# Side-chain swaps in a nanobody against a PPOX class F420-dependent oxidoreductase

The starting design was a nanobody (VHH) of 117 residues, modelled against a PPOX class F420-dependent oxidoreductase.

Target sequence: MNESNSARVLKSAKYVSLITFRKSGEPVRSPVWFARFGESPNSYGVITETNSGKVKRVRANSRIEVQVCDAKGGVKTDAPKFSGVARLVTGDQAVAVRKAISKRYGLTYKLFLIYLFFSGLFKKKDGLPETNIIFELEN

Starting nanobody: QLQLVESGGGLVQAGGSLRLSCTASGSYDMIGWFRQGPGKEREFVASILSSNGRTYYVDSVKGRFTISRDNAKNTLYLQMNSLKSEDTAVYYCAAFNVIGGILVEHWGKGTRVTVSS

Here is the predicted structure of the unmutated complex.
């Protein structure tokens, strides 16, 4: 059997709302780019922005949910919600996730890098090594 | 929905000039010009960032093309001077918003520029 329900739904999706949870249990939603990543067909990579709240929340609670969303994070009323577990990656794996995102989003990703460079956002004193997210959906 | 309407394309002799315009219906974080020549992939030409007004050009058009903006009319311009046959392309206005760490793109329909020798 080749394709989970989440894999089928996400195959055609441009964005997902990645749901992470505060210590209180409050959900925090953000639209993200995502790309298939790793050996499992249900495993996906997400790049993060500098000083990402997503990274902080995943570090504290690895449970996540995703829904297909539009570019502004809008979710249709009956959009299926998929549950999963996330982990943080650095070093070579973080680079590999970035490459997967770059491959999937192409010119749009290049334009995003241009925006970051010329807007001055890359100069923020985050100094921190790149930390990206891999999540695996339960099906 | 952010809409972009281009104008100003046409036929021009090599060495000549054209001015393209693009009127946007809303706000954006970055706006620019892109072009697609015959049999080629779409390529970046020039852009302006809304936040600080900084401009950026691809090397092949530096010194010949000037991007500018009239904020009161929400209109972007591309002044194209010293045109070459290699500048023949469909020119697209595109605007971008950054939302939640992703780039959201909006494209115009394009305006055709033909440079004859």

All structures and binding changes described here were predicted by computation, and none was observed in an experiment. Residues are numbered sequentially along each chain, with no antibody numbering scheme.

Much of the nanobody lay against a helical stretch of the target. Binder Phe34 and Phe96 met target Leu111, binder Met30 and Val98 met target Tyr115, and binder Leu49, Asn52 and Tyr56 gathered around target Phe118.

The nanobody's third binding loop, CDR3, also reached a neighbouring surface of strands and loops. Its Ile102 rested on target Tyr15, Pro31, Val32 and Trp33, while its Leu103 lay between Trp33 and the helix. Binder Glu105 added polar links to target Lys14 and Thr108.

## 1. Y56M

Introducing Y56M gave essentially no shift in predicted binding. Binder Tyr56 had rested against target Phe118, and methionine kept that contact while also reaching target Ile114. A flexible nonpolar chain could apparently stand in for the ring, but the extra reach brought no clear benefit. The starting design remained the best design so far.

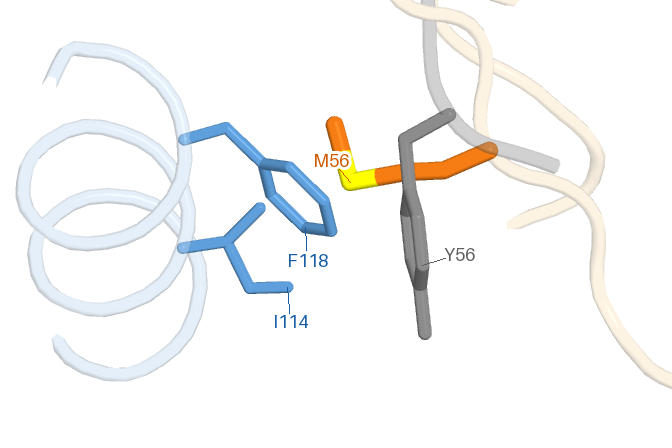
Y56M, with the old side chain in gray, the new one in orange, and target Ile114 and Phe118 in blue. Each close-up shows one of several predicted models, with close polar atoms joined by dashes; only those that persist from model to model count as bonds in the text.

## 2. L103I

The L103I variant was predicted to bind far less tightly than the best design so far. Binder Leu103 had nestled among target Trp33, Thr108, Leu111 and Phe112. With isoleucine the complex could not be modelled reliably, so there were no new contacts to compare.

The two side chains are isomers, but isoleucine branches at the beta carbon, next to the backbone, and that shape may have suited the site poorly. Leucine stayed.

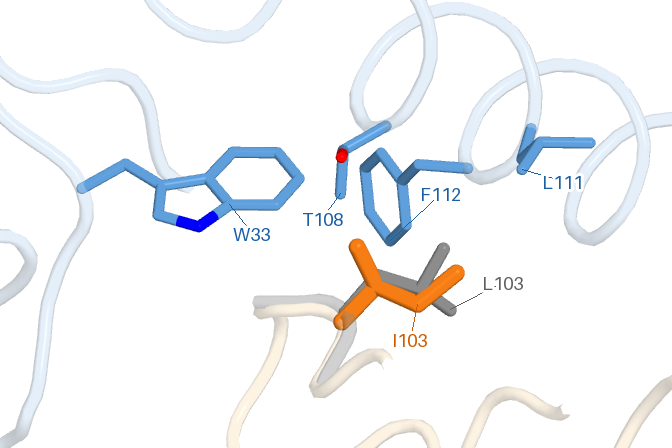
L103I among target Trp33, Thr108, Leu111 and Phe112.

## 3. E105Q

Relative to the best design so far, E105Q was computed to be highly detrimental to binding. Binder Glu105 had formed a salt bridge with target Lys14, and it both touched and hydrogen-bonded to target Thr108. The glutamine variant had no trustworthy placement on the target.

Glutamine has nearly the shape of glutamate and can still make hydrogen bonds, but it is neutral. The negative charge was therefore probably what mattered, and the swap was dropped.

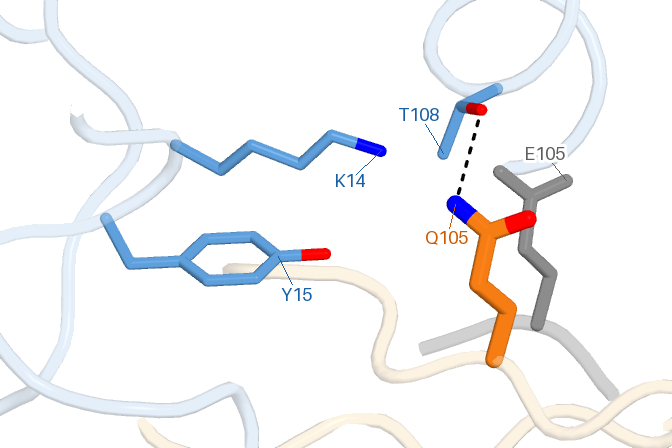
E105Q with target Lys14, Tyr15 and Thr108.

## 4. V98P

When V98P was set against the best design so far, the predicted advantage went to the existing design. Proline touched target Tyr115 as valine had. Elsewhere, binder Met30 gained contact with target Leu111, and binder Phe34 with target Leu107.

These contacts did not explain the decline. Proline restricts the backbone and removes its amide hydrogen, which may have strained CDR3. Valine was retained.

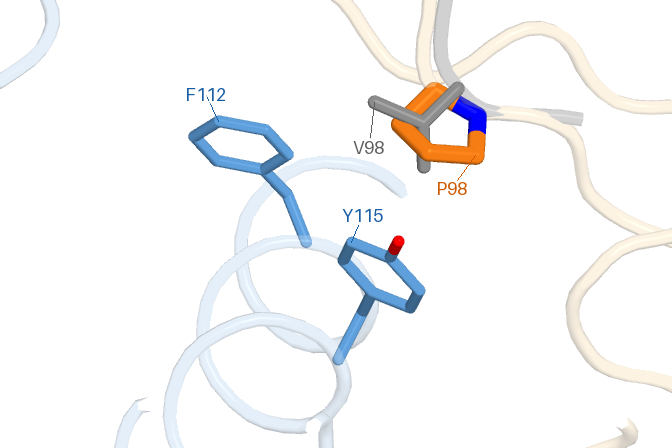
V98P beside target Phe112 and Tyr115.

## 5. L103V

What L103V produced was much weaker predicted binding, and it was set aside. Leucine had linked target Trp33 to Thr108, Leu111 and Phe112 on the helix, whereas valine gave no dependable model of the complex. Valine is shorter than leucine and shares isoleucine's beta branch. Together, the two swaps suggested that this site needed its bulk farther from the binder's backbone.

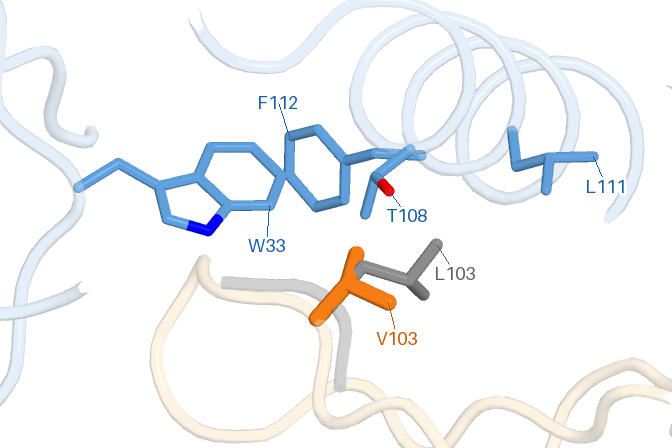
L103V among target Trp33, Thr108, Leu111 and Phe112.

## 6. L49Y

Introducing L49Y brought a decline in predicted binding. Binder Leu49 had lain against target Phe118 and Ser119. Tyrosine kept both and extended to target Tyr115, while binder Met30 picked up target Ile114.

Touching more of the target does not guarantee a better fit. The large ring may have crowded this part of the helix, or buried its hydroxyl without a partner. The swap was not kept.

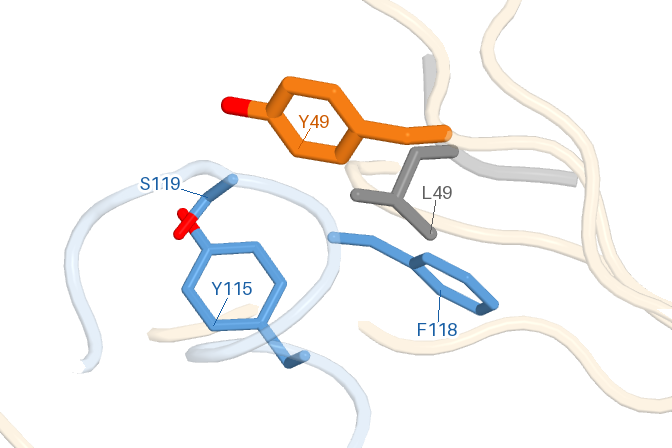
L49Y against target Tyr115, Phe118 and Ser119.

## 7. G101A

The G101A variant was expected to bind more tightly than the best design so far. Binder Gly101 had only grazed target Trp33, Glu49 and Phe112, whereas alanine settled against target Ile47 and Thr48.

The added methyl group plausibly filled a small gap beside this target loop. Alanine also has less backbone freedom than glycine, which can lower the cost of ordering a loop on binding. G101A was carried forward.

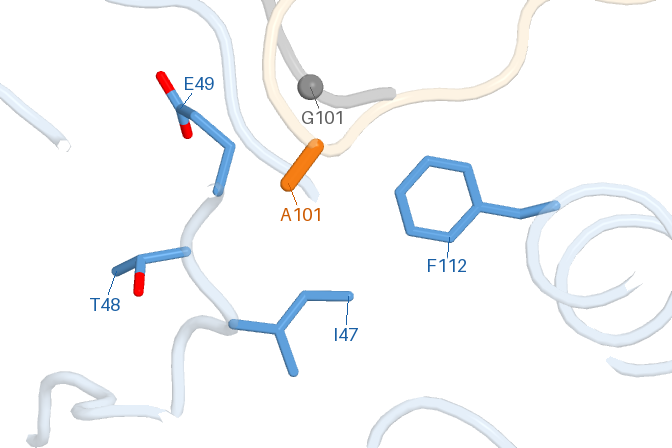
G101A near target Ile47, Thr48, Glu49 and Phe112.

## 8. S47R

Added to the design carrying Ala101, S47R was predicted to be very harmful to binding. Binder Ser47 had made no consistent contact with the target. Arginine reached target Phe118, but binder Tyr56 lost its packing on that ring, and binder Glu105 lost its packing on target Thr108. Binder Phe34 gained contact with target Leu107.

One reading is that a long, charged side chain intruded on a nonpolar patch and displaced a better-suited neighbour. Serine stayed.

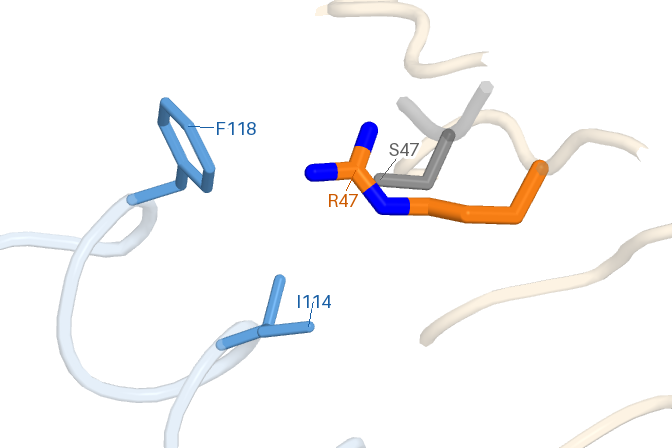
S47R beside target Ile114 and Phe118.

## 9. I102M

I102M against the best design so far came out as roughly a tie in modelled binding. Methionine covered the same target residues as isoleucine: Tyr15, Pro31, Val32 and Trp33. Elsewhere, binder Met30 lost contact with target Tyr115.

This largely nonpolar patch seemed to accept either a branched or an unbranched hydrophobic chain. With no clear gain, Ile102 remained.

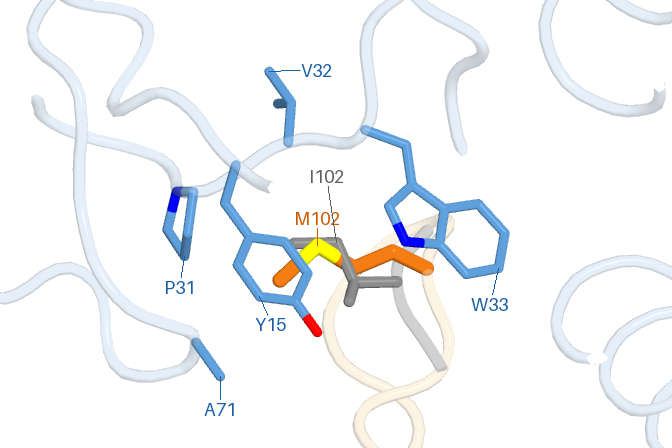
I102M with target Tyr15, Pro31, Val32, Trp33 and Ala71.

## 10. D29I

What D29I yielded was a large loss of predicted affinity. Binder Asp29 had only brushed target Tyr115, and isoleucine pressed against it. Binder Phe34 and Ile99 gained contacts with target Leu107 and Lys72, respectively. However, binder Met30 came away from Tyr115, and binder Ala101 from target Ile47.

Isoleucine may have competed with its neighbour for the tyrosine, or altered a loop shape that aspartate supported. The swap was discarded.

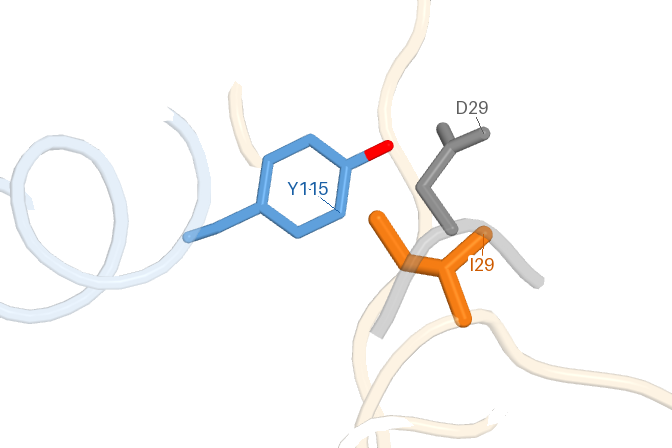
D29I next to target Tyr115.

## 11. V98P with Ala101 present

Introducing V98P, this time alongside Ala101, again lowered predicted binding. As in trial 4, proline preserved valine's contact with target Tyr115, and binder Phe34 gained target Leu107. No lost contact accounted for the result, but the repeat was consistent with a backbone cost that Ala101 did not relieve. Val98 stayed.

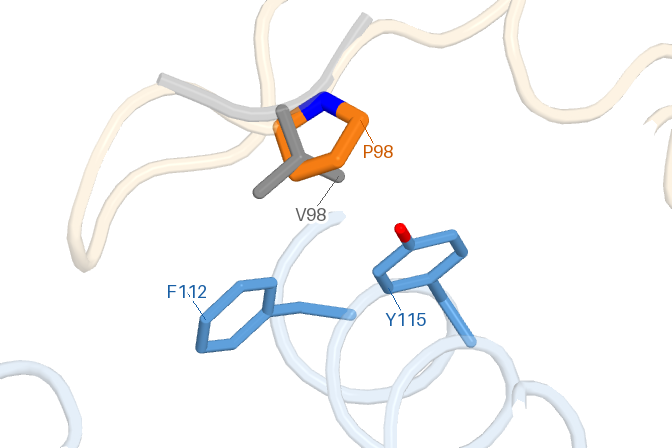
V98P with target Phe112 and Tyr115.

## 12. G100Y

The G100Y variant was predicted to hold the target less tightly than the best design so far. Binder Gly100 had made only glancing contact with target Glu49 and Phe112, while tyrosine leaned on Glu49.

A charged loop residue probably offered little reward for an aromatic ring. Glycine may also have allowed a turn that tyrosine adopted less easily. Gly100 was kept.

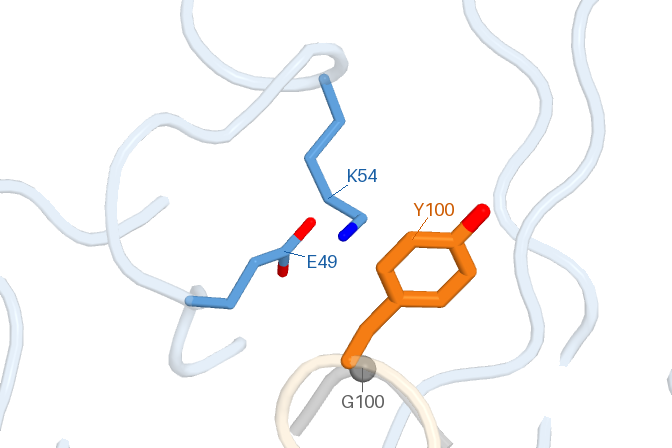
G100Y near target Glu49 and Lys54.

## 13. A101N

Compared with the best design so far, A101N was expected to be detrimental to binding. Alanine had touched target Ile47 and Thr48. Asparagine kept Thr48, lost Ile47 and formed a hydrogen bond with target Lys54.

A polar group must give up water to bond across an interface, so the new bond may not have repaid the lost packing. Alanine, which had now outranked both glycine and asparagine, remained.

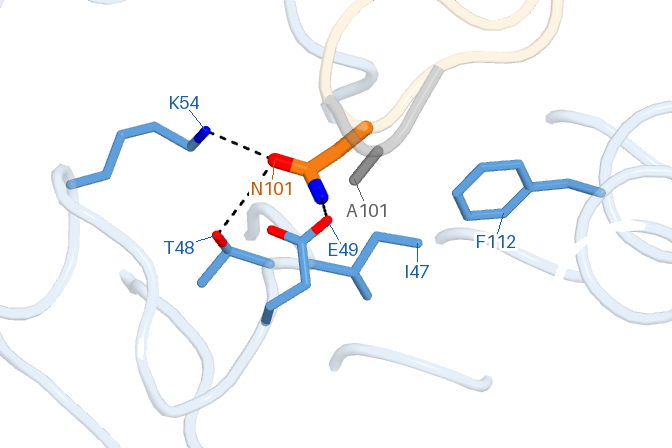
A101N among target Ile47, Thr48, Glu49, Lys54 and Phe112.

## 14. L103I with Ala101 present

When L103I was weighed against the best design so far, now carrying Ala101, predicted binding favored leucine by a wide margin. This time the variant could be placed, and isoleucine touched the same target residues as leucine: Trp33, Thr108, Leu111 and Phe112.

The losses lay elsewhere, between binder Met30 and target Tyr115 and between binder Ala101 and target Ile47. The beta branch may have shifted how the nanobody sat, an inference that also fitted trials 2 and 5. Leu103 stayed.

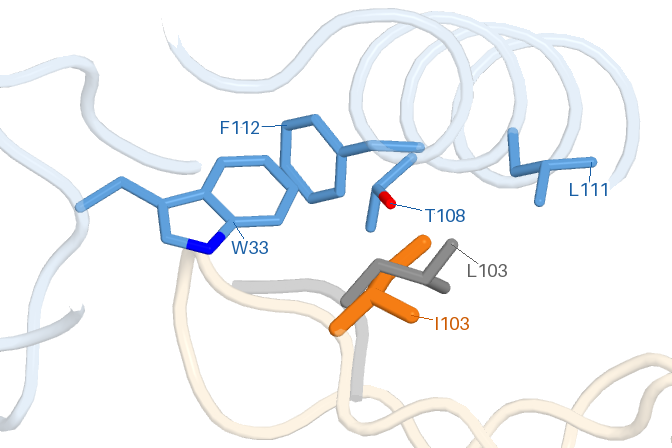
L103I surrounded by target Trp33, Thr108, Leu111 and Phe112.

## 15. M30W

What M30W produced was tighter predicted binding. In the best design so far, binder Met30 had touched target Leu111 and Tyr115. Tryptophan kept both and added target Ile114 and Phe118, although binder Leu103 lost contact with target Thr108.

Residues three or four apart share a face of a helix, and here they formed a broad hydrophobic surface. The flat indole ring probably covered it better than methionine's thin chain. M30W was carried forward with G101A.

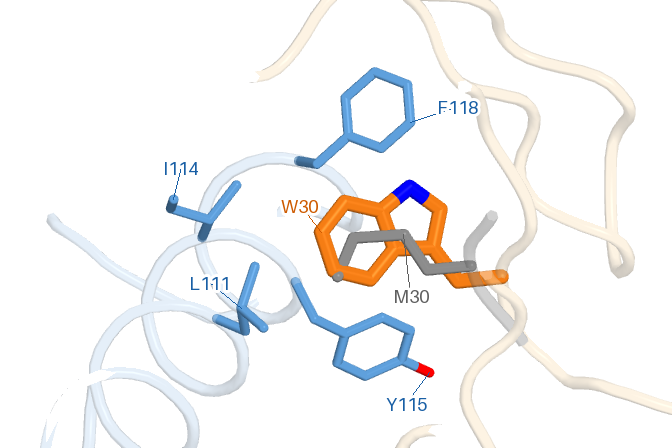
M30W against target Leu111, Ile114, Tyr115 and Phe118.

## 16. L49V

Introducing L49V into the design with Trp30 and Ala101 improved predicted binding. In that background, binder Leu49 had touched target Tyr115 and Ser119, whereas valine met Phe118 and Ser119. Binder Asn52 gained a hydrogen bond to the backbone of Ser119, and binder Ile99 gained contact with target Lys72. Binder Ala101 traded target Glu49 for Phe112, and binder Val104 lost target Ala71.

The smaller side chain may have let the nanobody settle more comfortably on the helix, which agreed with the decline for bulky tyrosine in trial 6. The swap was kept.

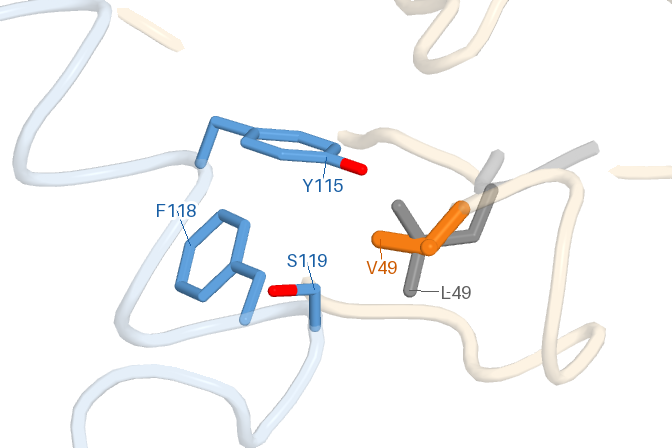
L49V beside target Tyr115, Phe118 and Ser119.

## The final design

The best design overall combined M30W, L49V and G101A. It was predicted to bind far better than the start, and its interface was modelled with confidence.

Final nanobody: QLQLVESGGGLVQAGGSLRLSCTASGSYDWIGWFRQGPGKEREFVASIVSSNGRTYYVDSVKGRFTISRDNAKNTLYLQMNSLKSEDTAVYYCAAFNVIGAILVEHWGKGTRVTVSS

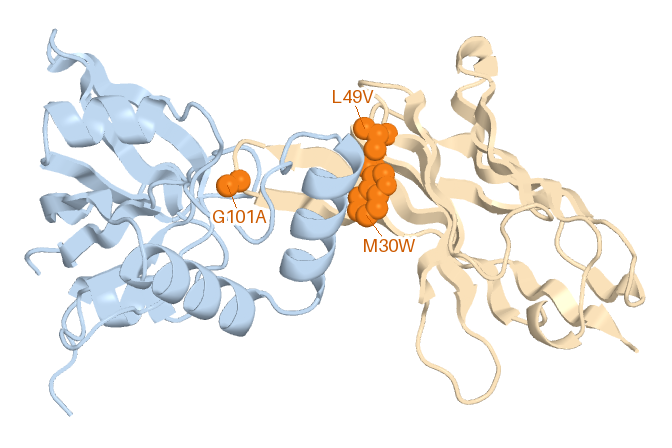
The whole final complex, with the target in pale blue, the binder in pale orange, and the side chains changed by M30W, L49V and G101A as orange spheres.

## What this target wants from a binder

The predictions favored well-fitted hydrophobic cover for the target helix from Leu111 to Phe118. That meant a broad tryptophan at binder position 30 and a compact valine at 49, with either tyrosine or methionine at 56. Binder Phe34, Phe44 and Phe96 also packed against this helix, and Asn52 bonded to its backbone, though none of these was varied.

In CDR3, the predictions favored a small alanine at 101 against target Ile47 and Thr48, and isoleucine or methionine at 102 against the patch around target Trp33. The most demanding CDR3 positions were 103, where leucine linked Trp33 to the helix, and 105, where charged glutamate was strongly preferred to glutamine. In the final model Glu105 bonded to target Thr108, although its starting salt bridge to Lys14 was not evident.

The changes to avoid, as predicted, were beta-branched residues at binder position 103, loss of charge at 105, arginine at 47 and isoleucine at 29. Smaller but clear penalties followed proline at 98, tyrosine at 49 or 100, and asparagine at 101. Several of these added contacts and still lost ground, so the predictions appeared to favor side chains that fitted the available space without disturbing their neighbours or the backbone.